Scientist: The target is an HMA domain-containing protein from Sporocytophaga, possibly a single domain of it: METLQFKTNIKCGACVEKAGKALDEASEIKEWNVDINSNDKILTVKGDNISQEVVQKTLDKAGYKIVS

The starting design is an 88-residue minibinder: GEELVFVQHLKDGNRPPLRIDIYRRGDRLILRGYNAFDATRPVEVFEISDLSLLERLKRGERDAVVEKDGRRYRFRIENNRMELREVQ

Where do they meet?

Colleague: The binder's first strand pairs with the target strand around W32 and V34 through backbone hydrogen bonds. Binder F6 lies across target N33, V34 and D35, while binder V7 rests against target V16 and W32. Binder R19, K58 and R62 form salt bridges with target E17, D35 and E31, respectively. All structures and outcomes here come from computation, not laboratory measurement.

Scientist: Each trial is compared with the best design so far, the reference. What does E3I do, early in the first strand?

Colleague: Predicted affinity is about the same, so the start remains the reference. Neither glutamate nor isoleucine holds a steady target contact there.

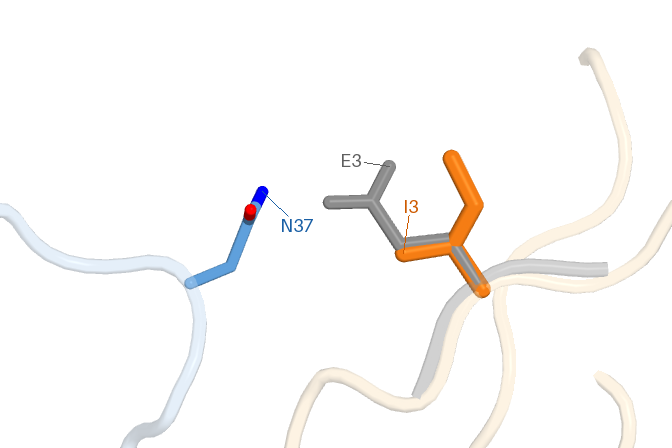
E3I near target N37, with the old side chain gray, the new one orange and the target blue. Each close-up shows one of several predicted models, with close polar atoms joined by dashes; only those that persist from model to model count as bonds in the text.

Scientist: And F6A with R19H, in the second strand?

Colleague: That is expected to hurt badly, and is dropped. Alanine only grazes the strand that phenylalanine covered, and histidine loses the salt bridge to target E17. Binder Q8 and H9 also lose hydrogen bonds. Either mutation could be responsible.

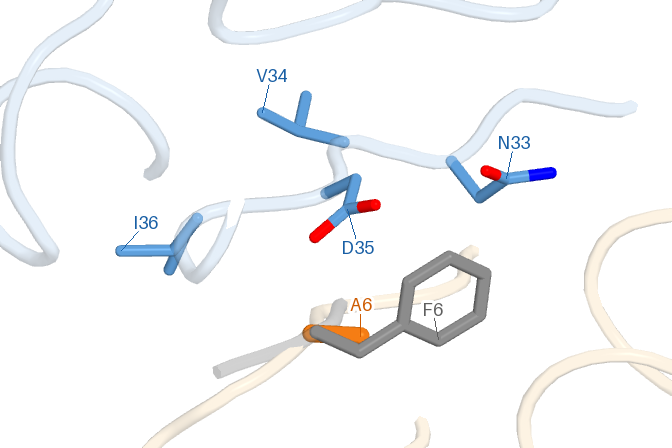
F6A beside target N33, V34, D35 and I36.

Scientist: What about G13P, in a binder loop?

Colleague: Predicted affinity is higher, making this the reference. Neither residue steadily touches the target, so contacts don't explain it. Proline may stiffen the loop following the pairing strand.

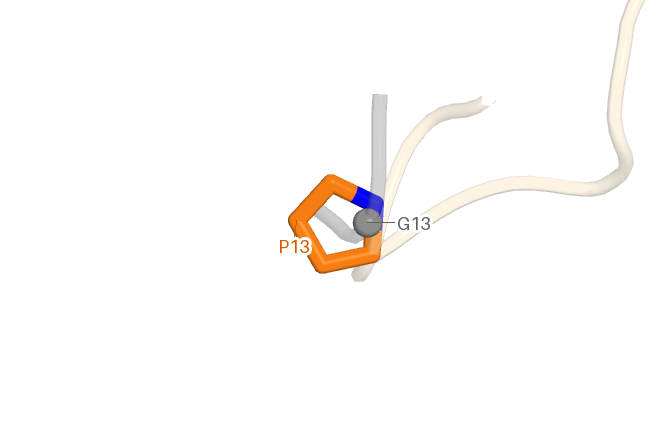
Binder G13P, with no target residue near enough to draw.

Scientist: How do E3V, L4M and K11L fare, all in the first strand?

Colleague: They make little predicted difference and aren't kept. Methionine retains leucine's contact with target I36 and reaches target G13. Binder L11 preserves backbone pairing with target K30 but loses lysine's hydrogen bonds to the backbone of target L23, D24, A26 and I29. The binder also shifts, so gains and losses may cancel.

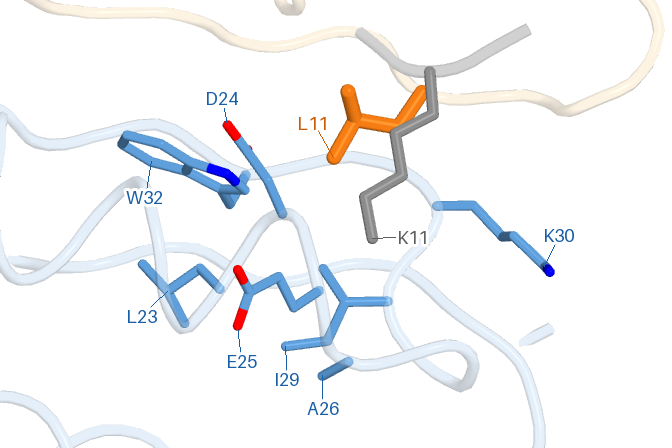
K11L among target L23, D24, A26, I29 and K30.

Scientist: V5Y together with F6L?

Colleague: Expected binding holds level, and the reference stands. Tyrosine lies against target N37 as valine did, but without the backbone hydrogen bond to it. Leucine keeps target N33 and D35 but loses V34, and binder Q8 loses its hydrogen bonds. Leucine seems bulky enough to stand in for the ring.

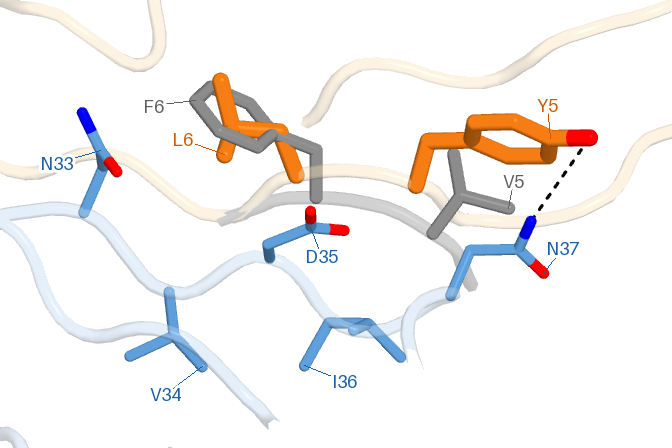
V5Y and F6L along target N33 to N37.

Scientist: What happens with E3K and Q8L?

Colleague: Predicted affinity hardly moves, so neither is adopted. Binder position 3 loses only a glancing contact with target N37. Leucine gives up glutamine's hydrogen bonds to target W32 and N33 and rests on target E31 and N33, which suggests those bonds are dispensable.

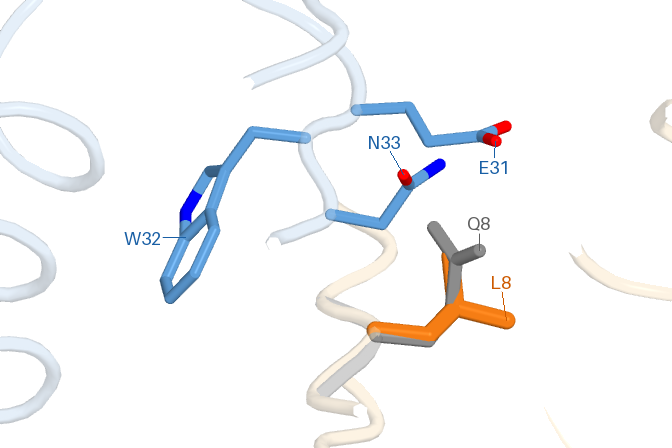
Q8L beside target E31, W32 and N33.

Scientist: And L4P, F6K and L10F, along the same strand?

Colleague: Predicted affinity is far lower, and all are discarded. Proline scarcely reaches target I36. Lysine hydrogen-bonds to target N33 but abandons V34 and D35, while binder F10 contacts target E31 as leucine did. Binder R62 also loses its salt bridge. Proline fits strands poorly and lysine lacks a broad nonpolar face, but this trial can't apportion blame.

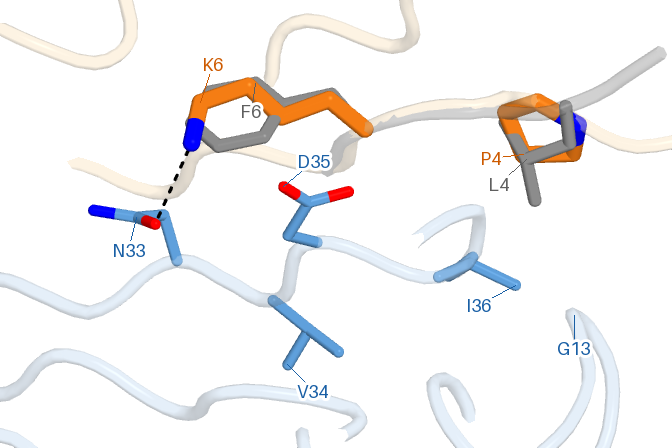
F6K and L4P with target G13 and N33 to I36.

Scientist: What about Q8L with H9S and, in the fourth strand, V45A?

Colleague: The combination is expected to help and becomes the reference. Leucine again trades hydrogen bonds for packing. Serine keeps histidine's hydrogen bond to target D24 and backbone pairing with target W32, though it no longer packs against D24. Binder position 45 has no steady target contact either way. Since Q8L was in a neutral pair earlier, the source of the gain is unclear.

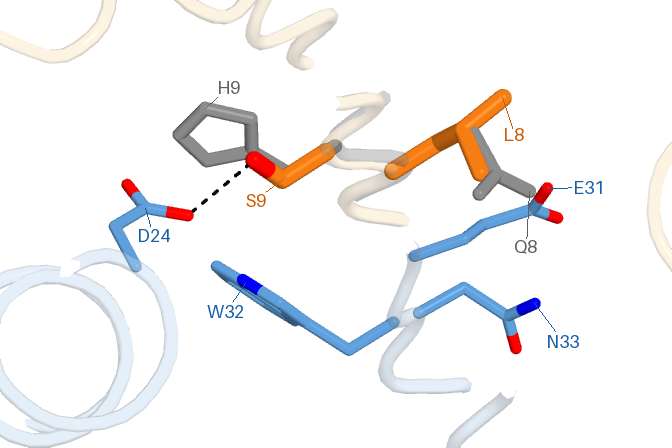
H9S and Q8L with target D24, E31, W32 and N33.

Scientist: Then L8K with the loop mutation R62N?

Colleague: Those are expected to hurt, so the reference stays. Lysine gains a salt bridge to target E31 and a hydrogen bond to target N33, but asparagine reduces arginine's bridge with E31 to a hydrogen bond. Binder F6 and K11 lose contacts too. Apparently, moving the positive charge doesn't replace the original arrangement.

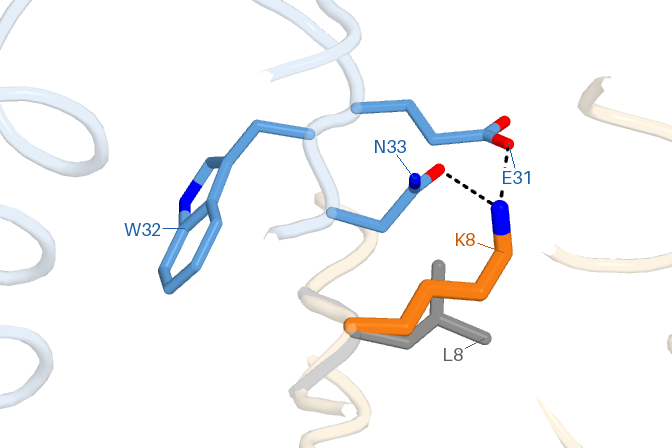
L8K beside target E31, W32 and N33.

Scientist: How about F6P and L10W, plus A36Y in a loop?

Colleague: Predicted affinity falls sharply, and none is kept. The reference has binder F6 on the target strand, L10 against target E31 and A36 brushing target D24. The variant can't be placed reliably, so its contacts are unknown. Proline plausibly distorts the pairing strand, though the larger aromatics may contribute.

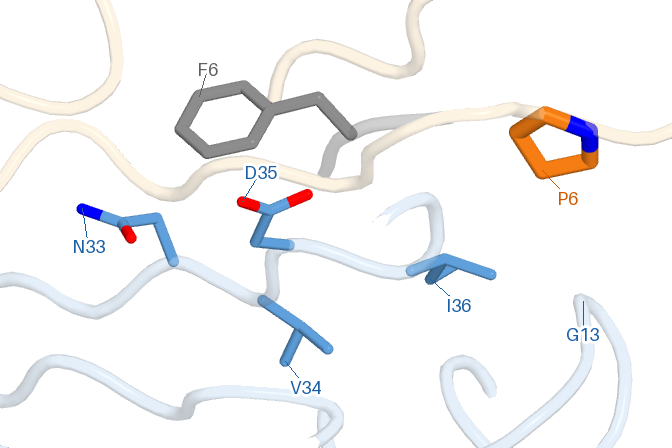
F6P overlaid on the reference pose, with target G13 and N33 to I36.

Scientist: L10N with F37P, in a binder loop?

Colleague: This pair raises predicted affinity and is carried forward. Asparagine sits against target E31 as leucine did, and binder position 37 has no steady target contact before or after. Binder L8 and K11 actually lose contacts, so the interface offers no clear explanation. Proline might favor a useful loop shape.

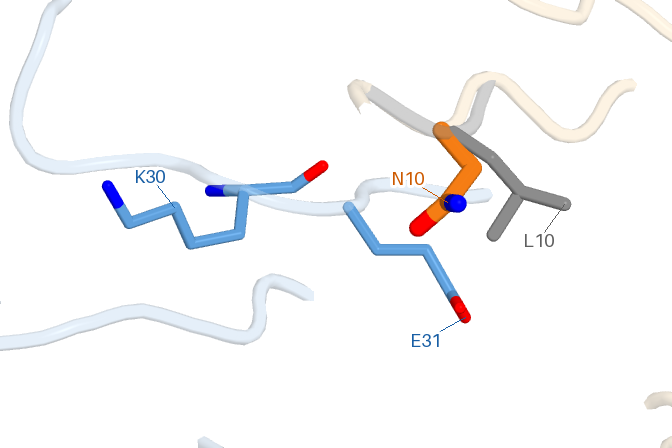
L10N near target K30 and E31.

Scientist: What do V7I and R19T do?

Colleague: They lower predicted affinity and are set aside. Isoleucine keeps valine's contacts and adds target I36, but threonine loses the salt bridge to target E17 and merely skims target D24. Both trials replacing binder R19 do worse, hinting that its charge or reach matters, although neither isolates it.

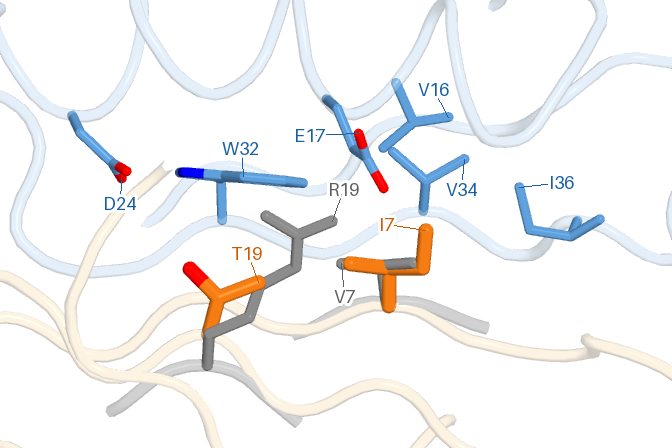
V7I and R19T with target V16, E17, D24, W32, V34 and I36.

Scientist: And the loop mutations P37K and R62Q?

Colleague: Weaker binding is predicted, so the reference holds. Lysine, like proline, finds no steady target contact. Glutamine removes a positive charge near target K46, but swaps the salt bridge with target E31 for a hydrogen bond. The cost could come from losing that bridge, the proline, or both.

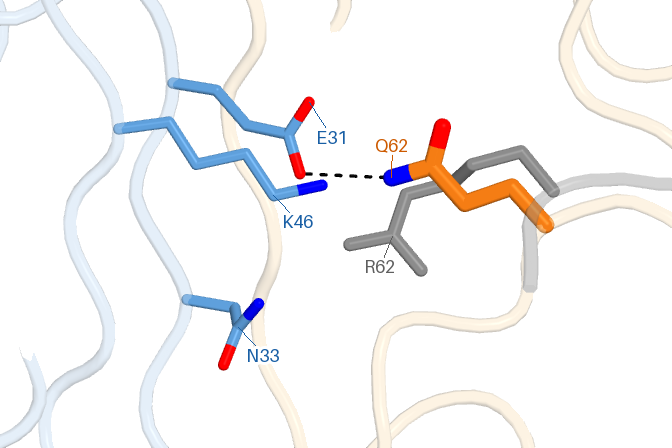
R62Q with target E31, N33 and K46.

Scientist: What about S9H, restoring histidine, with N10A?

Colleague: Together they are expected to help, and the reference takes both. Histidine adds packing against target D24 while keeping serine's hydrogen bonds. Alanine still touches target E31, and binder L8 regains its contact there, though binder K11 stops packing on target D24. Histidine may fit better in this background, or alanine may leave L8 more room.

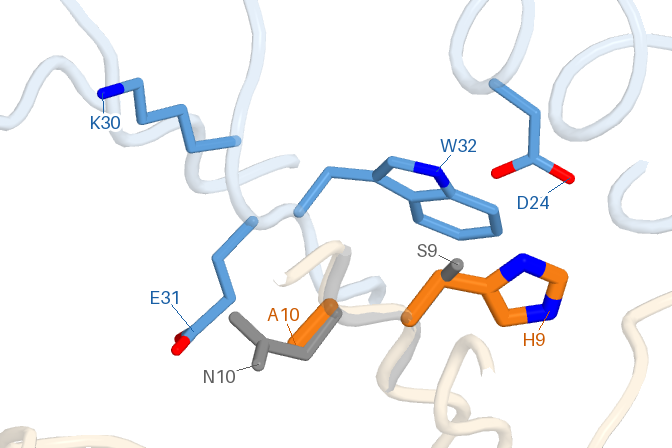
S9H and N10A with target D24, K30, E31 and W32.

Scientist: How do L4Y and L8F compare?

Colleague: Predicted affinity is similar, so neither stays. Tyrosine keeps target I36 and adds target G13, while phenylalanine covers target E31 and N33 as leucine does. Binder V7 and K11 gain packing as H9 and A10 lose some, perhaps balancing out.

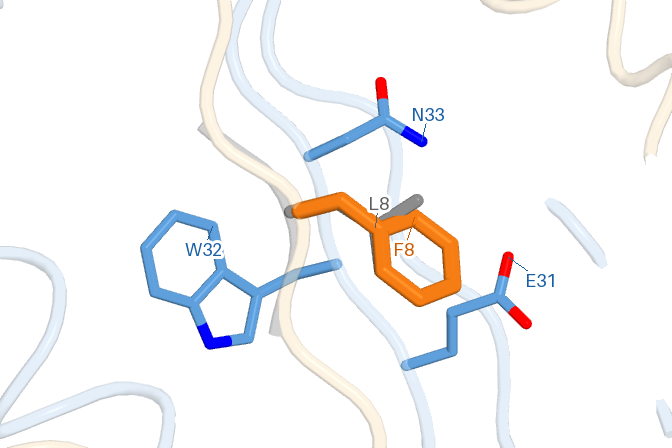
L8F beside target E31, W32 and N33.

Scientist: And L8F alone?

Colleague: No real change is expected, and leucine stays. The ring meets the same target residues, E31 and N33, so extra bulk appears to add nothing.

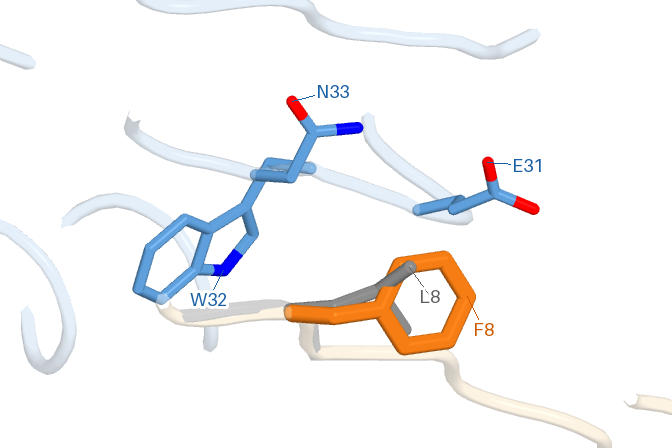
L8F as a single mutation, with target E31, W32 and N33.

Scientist: Which design is best overall?

Colleague: The one carrying Q8L, L10A, G13P, F37P and V45A relative to the start. Its predicted affinity is far higher, and its interface is modelled with confidence: GEELVFVLHAKDPNRPPLRIDIYRRGDRLILRGYNAPDATRPVEAFEISDLSLLERLKRGERDAVVEKDGRRYRFRIENNRMELREVQ

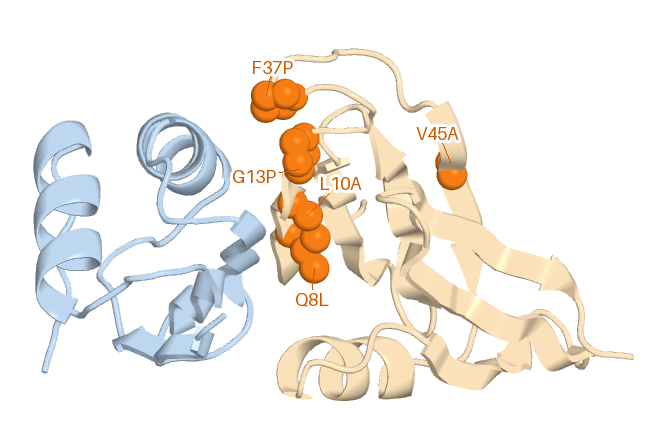
The final complex, with the target pale blue, the binder pale orange and side chains that differ from the start as orange spheres.

Scientist: So what does this target want from a binder?

Colleague: The predictions favor a strand whose positions 5, 7, 9 and 11 pair with the backbone of target I36, V34, W32 and K30. Along that binder strand, they favor sizeable nonpolar side chains at 4, 6 and 8, and valine at 7 against target V16 and W32. Binder position 9 suits a hydrogen-bond donor for target D24, with histidine doing best beside alanine at 10. Binder K11 reaches the target backbone with its side chain, though that appears replaceable.

They also favor arginine at binder 62 for target E31. Binder K58 pairs with target D35 but is never varied, and binder R19 seems worth keeping, although its bridge is absent from the final interface. Away from the contacts, proline is expected to help at binder 13 and possibly 37. What they disfavor, always on the evidence of combined mutations, is proline within the pairing strand, a tiny or charged residue at binder 6, and replacing either of those arginines.